Fitting a nanobody to a Bacillota NADH-quinone oxidoreductase

This site on NADH-quinone oxidoreductase from Bacillota mixes greasy and charged groups. Leucines, isoleucines and tryptophans lie among acidic side chains and exposed backbone, so a binder has to cover hydrophobic surface without stranding polar atoms. Nothing here is measured at the bench: structures and outcomes alike are computed predictions.

Target sequence: MESNQVMKQIKEKYQQVEILDNHLLVPETDIKAVMKELRDAYGYNVLSNETAVDYQEYFEVIYNICRVPEGDMINIKVKIDREKAEIPSVVDIWPSAGWQEREIFDLLGIRFTDHPDMRRILLEDDFEGHPLRRDFKWVGGRD

Starting nanobody: QVQLQESGGGLVQPGGSLRLSCAASGTDNFFFPAGWYRQAPGKERELVASIGFSLGTIYAESVEGRFTISRDNVKNTLYLQMNSLKPEDTAMYYCRDSMTKSWGQGTQVTVSS

The two are predicted to dock like this:
Amino acid sequence: MESNQVMKQIKEKYQQVEILDNHLLVPETDIKAVMKELRDAYGYNVLSNETAVDYQEYFEVIYNICRVPEGDMINIKVKIDREKAEIPSVVDIWPSAGWQEREIFDLLGIRFTDHPDMRRILLEDDFEGHPLRRDFKWVGGRD
Amino acid sequence: QVQLQESGGGLVQPGGSLRLSCAASGTDNFFFPAGWYRQAPGKERELVASIGFSLGTIYAESVEGRFTISRDNVKNTLYLQMNSLKPEDTAMYYCRDSMTKSWGQGTQVTVSS
Repeated sequence: MESNQVMKQIKEKYQQVEILDNHLLVPETDIKAVMKELRDAYGYNVLSNETAVDYQEYFEVIYNICRVPEGDMINIKVKIDREKAEIPSVVDIWPSAGWQEREIFDLLGIRFTDHPDMRRILLEDDFEGHPLRRDFKWVGGRD
Repeated sequence: QVQLQESGGGLVQPGGSLRLSCAASGTDNFFFPAGWYRQAPGKERELVASIGFSLGTIYAESVEGRFTISRDNVKNTLYLQMNSLKPEDTAMYYCRDSMTKSWGQGTQVTVSS
């Protein structure tokens, strides 16, 4: 089954999912269930990347998942509230997410719920703030 | 256990360029989050630039647009290209491997007319 058809079947099952410009836009409340189904039912067995963006009014978490050996990919995006800044972890689905989710926490301050080790990974432990946030100011940090 | 060796520092005139290198040994990791820090006399050590897994690069505001961090995973080497150097950039520059929290011994950069 081609990735386009997989995305259509996900949208049919999860009515709040949207297909936009060859990606899935998934509500935070459905993300764990959608991602587990993509891995288990459709064979997307590799998380090739997990990242995030600060759009000032909200954060967006972005996933690229692949099927090996088929080689096709699906892009998934989740908009999350900037104030709450929380999303379920996918580390129990793809263990490679563990370090990438820690990096996102470190640099943007997005917390991944149910992550087994949610702490800084890139910056020093005493670094203050999250330097990829659009409102970050350097004047408050000490090493 | 990783060992880090910086090189490429020196004396340069304002507006000049230098390229710092940090060679890592004792690891075969194709991913290592790493960064460059600097410490001027009488000042706290500060982050200059860092490179991570998936979010790309971070630059201190004072160096953005002038410095470029990069890495060569085959050579296990981290680079800092430093352009348009200013007297305020004078410092000891250190590379850091964020996974092991290891530091190099540093390389001196002096920007003076």

Numbering runs sequentially along each chain and follows no antibody scheme. Initially, the nanobody's CDR2 sits against the target helix bearing Glu103, Ile104 and Leu107, while CDR1 and CDR3 meet the target loop around Leu122. Each round modifies the parent, meaning the best design so far.

The first replacement is R96L in CDR3, where Arg96 hydrogen-bonds to the backbone of target Leu122 and leans on Glu124. It is predicted to be harmful. No reliable pose emerges, perhaps because a leucine side chain cannot supply that bond.

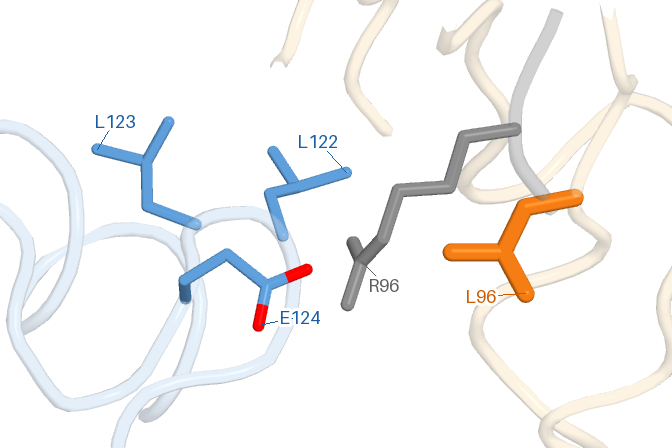
R96L beside target Leu122, Leu123 and Glu124, with the old side chain gray, the new one orange and target residues blue. Here and below, any dashes link polar atoms that lie close in one sampled model; the text counts only contacts that most of the models share.

Next comes L55F/M99Y. In CDR2, Leu55 occupies a target pocket lined by Thr51, Ala52, Glu103, Ile104, Leu107 and Leu132; in CDR3, Met99 touches target Trp99 and Ile121. The pair is predicted to bind worse. Its placement is uncertain, and neither replacement can be singled out.

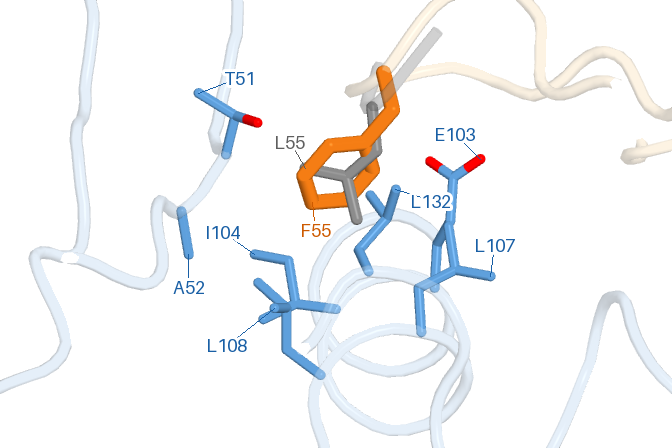
L55F among target Thr51, Ile104, Leu107 and Leu132.

P33Y/M99Y combines the same methionine replacement with one at CDR1 Pro33, which touches only target Leu122. This design is predicted to bind far more tightly and becomes the parent. Tyr33 spreads over target Trp99, Glu103, Ile121 and Leu122 and hydrogen-bonds to Glu103, while binder Tyr99 rests on target Trp99. Binder Phe53 shifts its packing to target Gln100, which also gains a hydrogen bond from binder Ser54. Tyr33 plausibly fills space that proline leaves empty, although the two replacements share the credit.

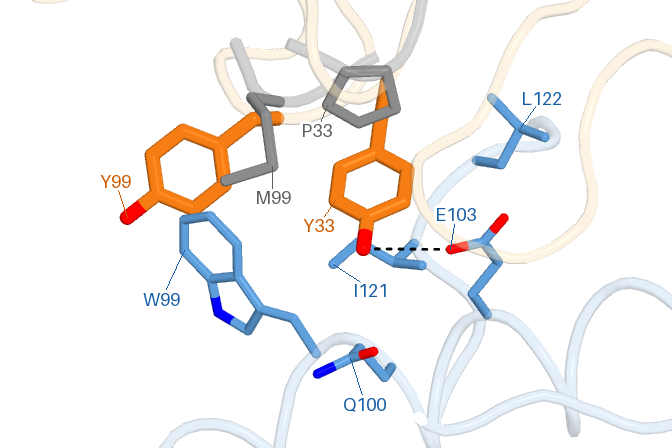
P33Y/M99Y with target Trp99, Gln100, Glu103, Ile121 and Leu122.

Y33N exchanges that tyrosine, with its packing and its bond to target Glu103, for asparagine. Predicted binding is much weaker, with no dependable pose. A short amide probably cannot span the surface the ring covers.

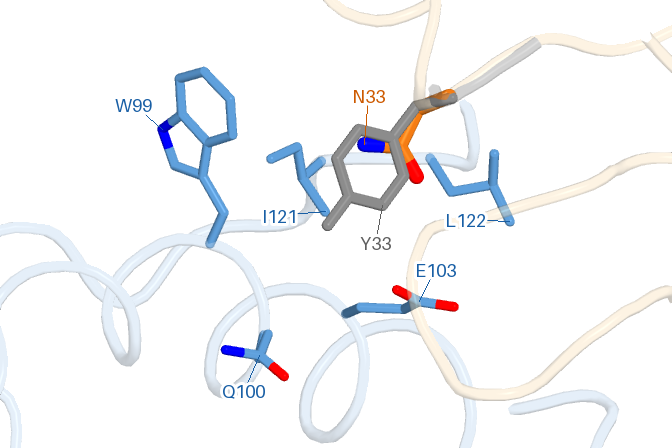
Y33N near target Trp99, Glu103 and Leu122.

Y33A/I58L alters the same tyrosine along with CDR2 Ile58, which contacts target Leu107, Pro131, Leu132 and Trp138. The combination is predicted to be very harmful. Ala33 reaches only target Leu122 and Leu58 only Pro131, so lost packing at either position could be responsible.

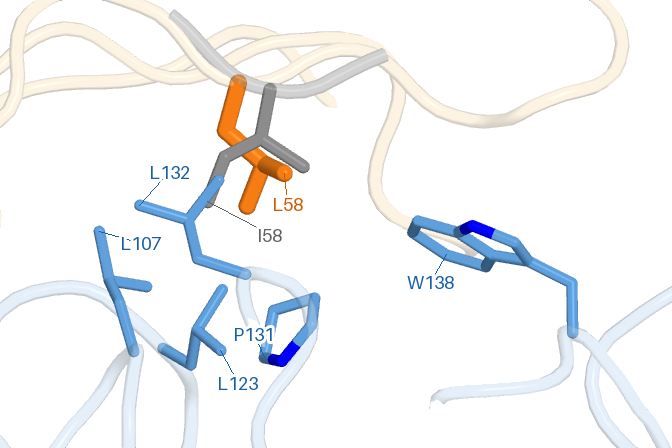
I58L with target Leu107, Pro131, Leu132 and Trp138.

L55K/R96Y replaces the binder's pocket leucine and the arginine bonded to target Leu122. It is predicted to bind far worse and cannot be placed confidently. Burying a charge among hydrophobic residues and losing the backbone bond are both plausible costs.

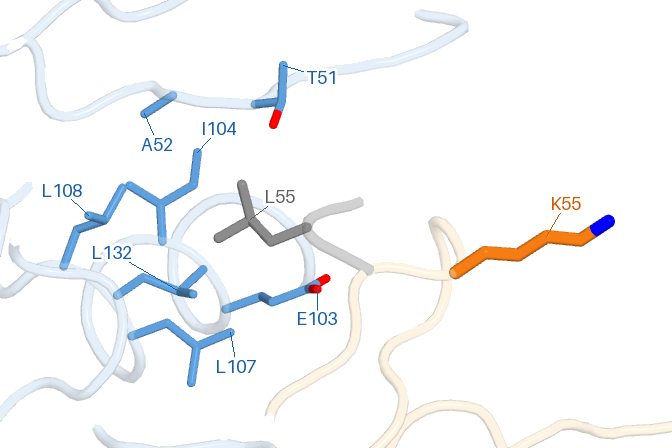
L55K, laid onto the earlier design's pose, among target Ile104, Leu107 and Leu132.

In G52H/S98T, binder Gly52 starts out grazing target Glu103 and Leu122, while binder Ser98 lies against Leu122 and bonds to its backbone. The round is predicted to diminish binding sharply. No clear pose results; there may be too little room for larger side chains.

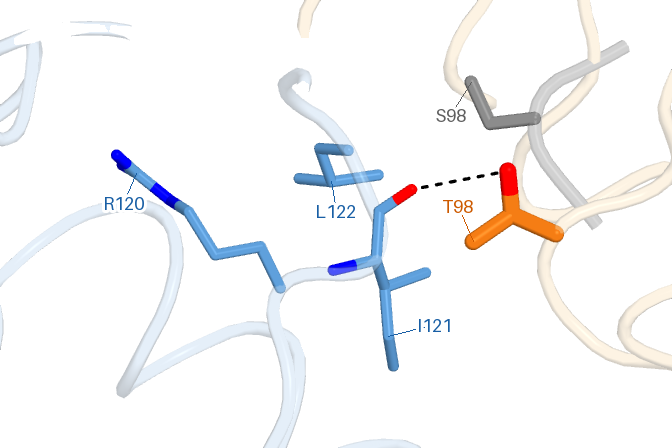
S98T beside target Arg120, Ile121 and Leu122.

L55F now comes alone, changing the leucine that contacts target Thr51, Glu103, Ile104, Leu107 and Leu132. It is predicted to boost binding and is carried forward. Phe55 keeps those contacts and adds target Ala52 and Leu108, suggesting a better-filled pocket. Framework Tyr37 also gains a bond to the backbone of target Glu124. This design differs from the unsuccessful L55F/M99Y only in having Tyr33, which shows how much that residue matters here.

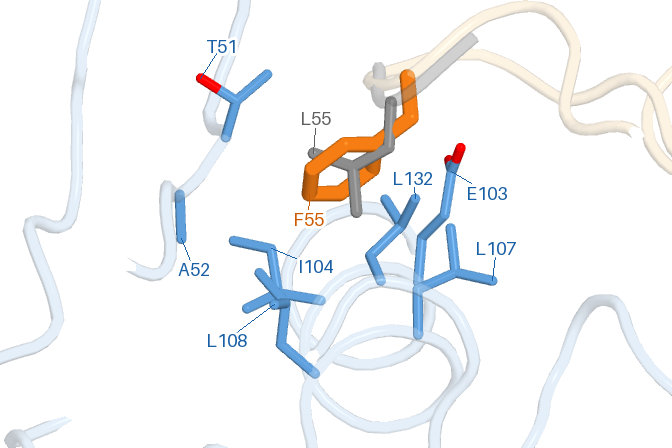
L55F among target Ala52, Ile104, Leu107, Leu108 and Leu132.

The next round is F30S/F53I. Binder Phe30 has no lasting target contact, while Phe53 rests on target Gln100 and bonds through its backbone to Glu103. The variant is predicted to bind more weakly. Ile53 preserves both interactions, but binder Tyr37 loses its bond to target Glu124, a possible contributor.

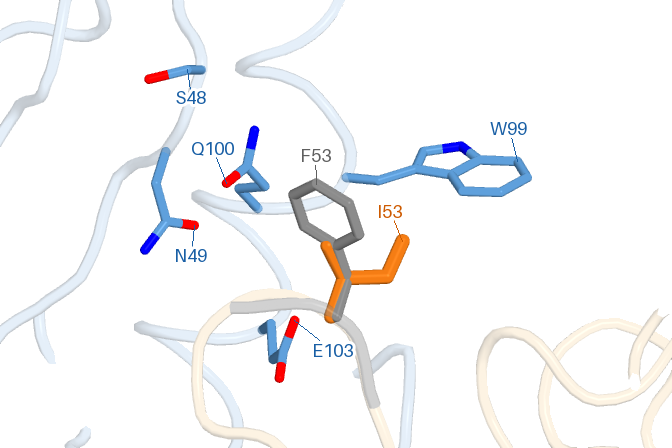
F53I near target Gln100 and Glu103.

F53I/S98A changes that phenylalanine together with the serine bonded to target Leu122. The prediction is for worse binding. Ala98 still touches Leu122 but lacks the bonding hydroxyl, and the Tyr37 bond goes too. New contacts from binder Ser54 to target Thr51 and Glu103 apparently do not compensate.

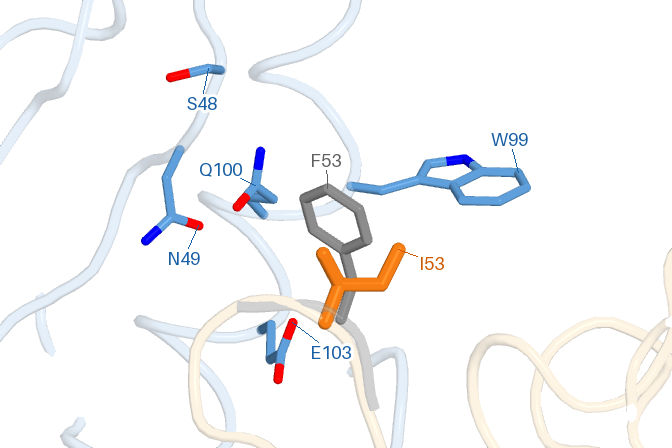
F53I with target Trp99, Gln100 and Glu103.

A34V/F53I instead includes CDR1 Ala34, which only brushes target Leu122. This pair is predicted to be very harmful. Val34 remains marginal to the interface, yet the binder loses the Tyr37 bond, Leu47's contact with target Phe127 and Phe55's with target Thr51. Valine may nudge its neighbours, but the contacts do not explain so large a drop.

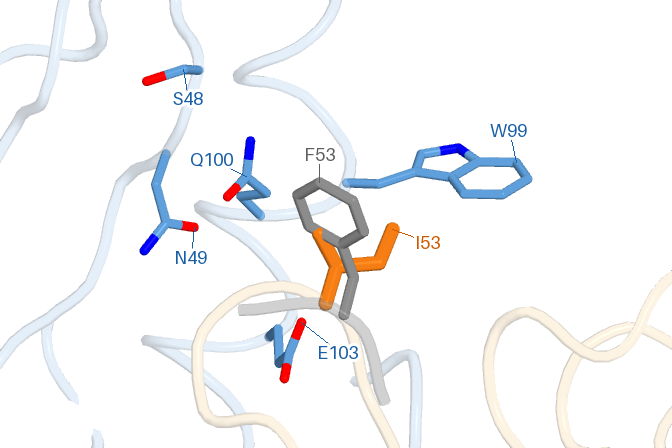
F53I beside target Asn49, Gln100 and Glu103.

With N29L/F53I, the accompanying replacement falls on CDR1 Asn29, which has no stable target partner. It is predicted to diminish binding. Leu29 finds no partner either, and the Tyr37 bond again disappears; the cause remains unclear.

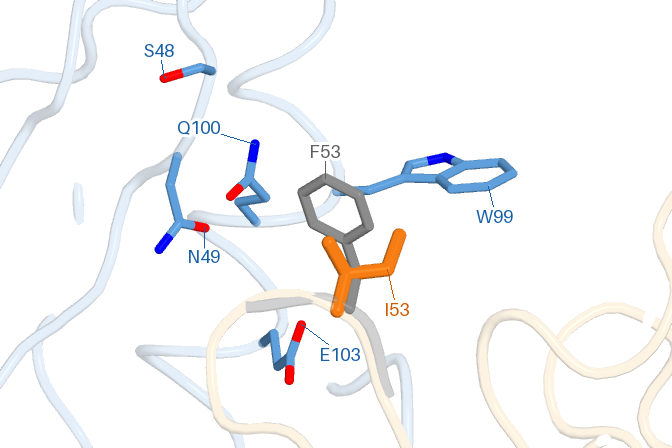
F53I near target Ser48, Asn49 and Gln100.

Y33F/S98F puts phenylalanine in place of the binder residues whose hydroxyls bond to target Glu103 and Leu122. The design is predicted to bind far more weakly and has no trustworthy pose. Lost hydrogen bonds and crowding at position 98 could both contribute.

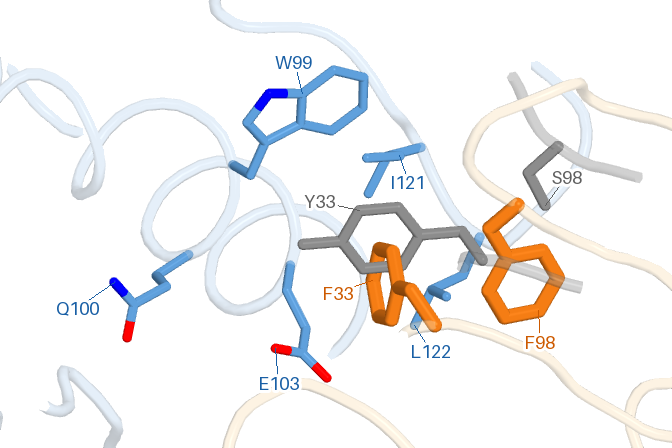
Y33F/S98F with target Trp99, Glu103, Ile121 and Leu122.

F53I/K101D changes the ring on target Gln100 and CDR3 Lys101, which forms a salt bridge with target Asp125 but sits near the positive Arg119. The pair is predicted to be helpful and becomes the parent. Ile53 retains the old contacts, Asp101 makes no persistent ones, and binder Tyr37 switches its bond to the backbone of target Leu122. Since the other F53I pairings fare worse, relief of repulsion at position 101 is a reasonable guess, though K101D is not tested alone.

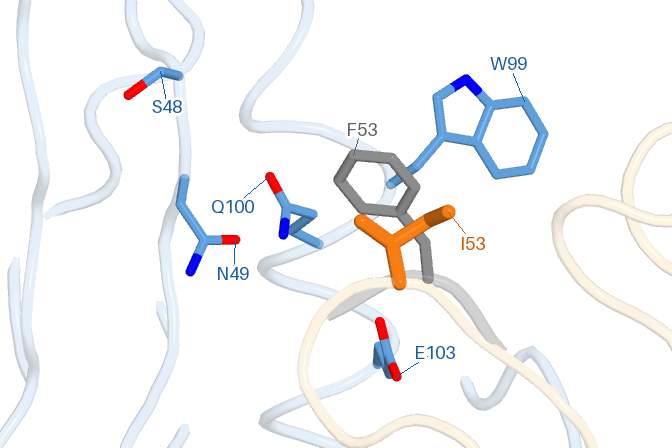
F53I alongside target Trp99, Gln100 and Glu103.

F55G/Y59L replaces the binder's pocket phenylalanine and Tyr59, which skims target Trp138. Predicted binding is far worse, and the pose is unresolved. Emptying the hydrophobic pocket seems the likelier cause.

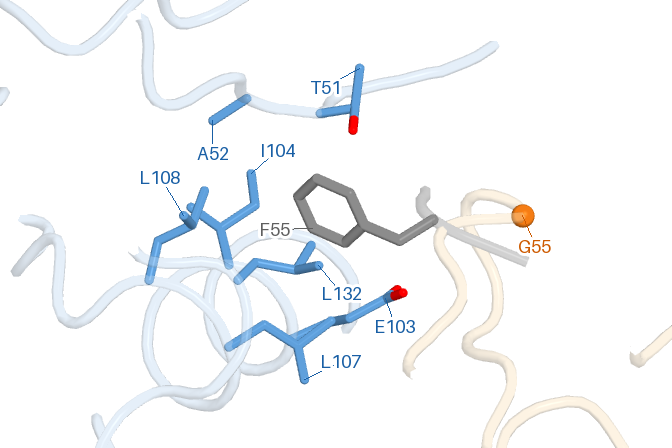
F55G among target Ile104, Leu107, Leu108 and Leu132.

Y33P/F55L restores the starting residues where the binder's rings meet target Glu103 and its hydrophobic neighbours. It is predicted to diminish binding greatly. Pro33 touches only target Ile121 and Leu122, while Leu55 lacks the contact with target Ala52 and the backbone bond to Glu103. Together they appear to loosen the hold on the helix.

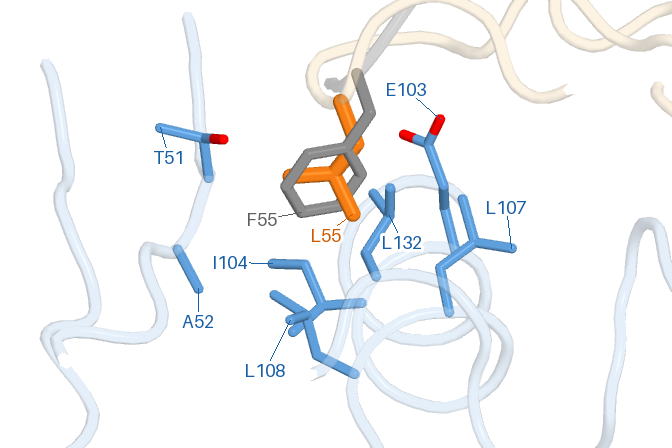
F55L with target Ala52, Glu103, Leu107 and Leu108.

Y33F/I58V changes the tyrosine bonded to target Glu103 and the isoleucine lying on target Leu107 and Leu132. The variant is predicted to bind worse. Phe33 keeps the ring's packing partners, and Val58 even adds target Pro131. The missing bond to Glu103 is therefore the natural suspect, though the smaller valine may contribute.

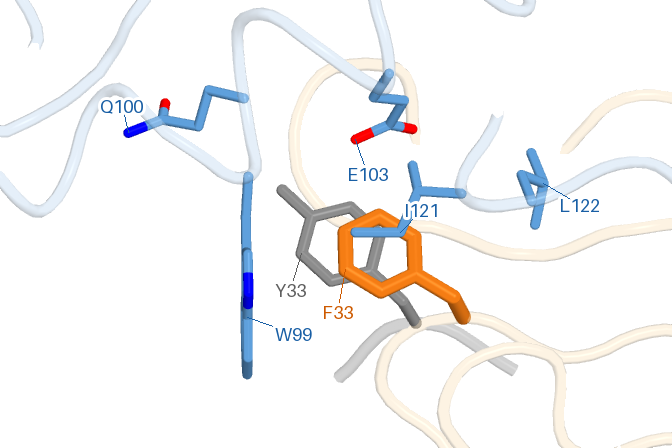
Y33F beside target Trp99, Glu103, Ile121 and Leu122.

The best design carries P33Y/F53I/L55F/M99Y/K101D. It has a confidently modelled interface and is predicted to bind far better than the starting nanobody.

Final sequence: QVQLQESGGGLVQPGGSLRLSCAASGTDNFFFYAGWYRQAPGKERELVASIGISFGTIYAESVEGRFTISRDNVKNTLYLQMNSLKPEDTAMYYCRDSYTDSWGQGTQVTVSS

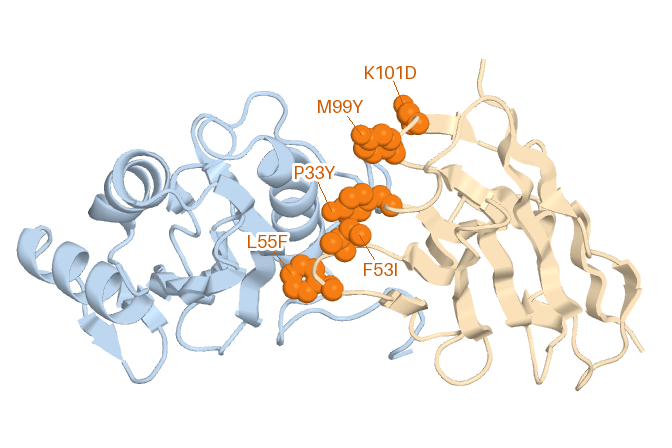
The whole final complex, with the target pale blue, the binder pale orange and side chains that differ from the start as orange spheres.

The predictions favor a binder anchored by two aromatic residues. Tyrosine at 33 covers target Trp99, Ile121 and Leu122 while offering a hydroxyl to Glu103, and phenylalanine at 55 fills the pocket of target Ile104, Leu107, Leu108 and Leu132. Around them, the preferred binder keeps Ile58 for hydrophobic packing, small hydrogen-bonding serines at 54 and 98, and Arg96. Its Tyr99, Ile53 and Asp101 are supported only in combination. The predictions argue against shrinking position 33 or removing its hydroxyl, emptying or charging position 55, replacing Arg96, and adding bulk at 34, 52 or 98, although most of these warnings rest on paired replacements.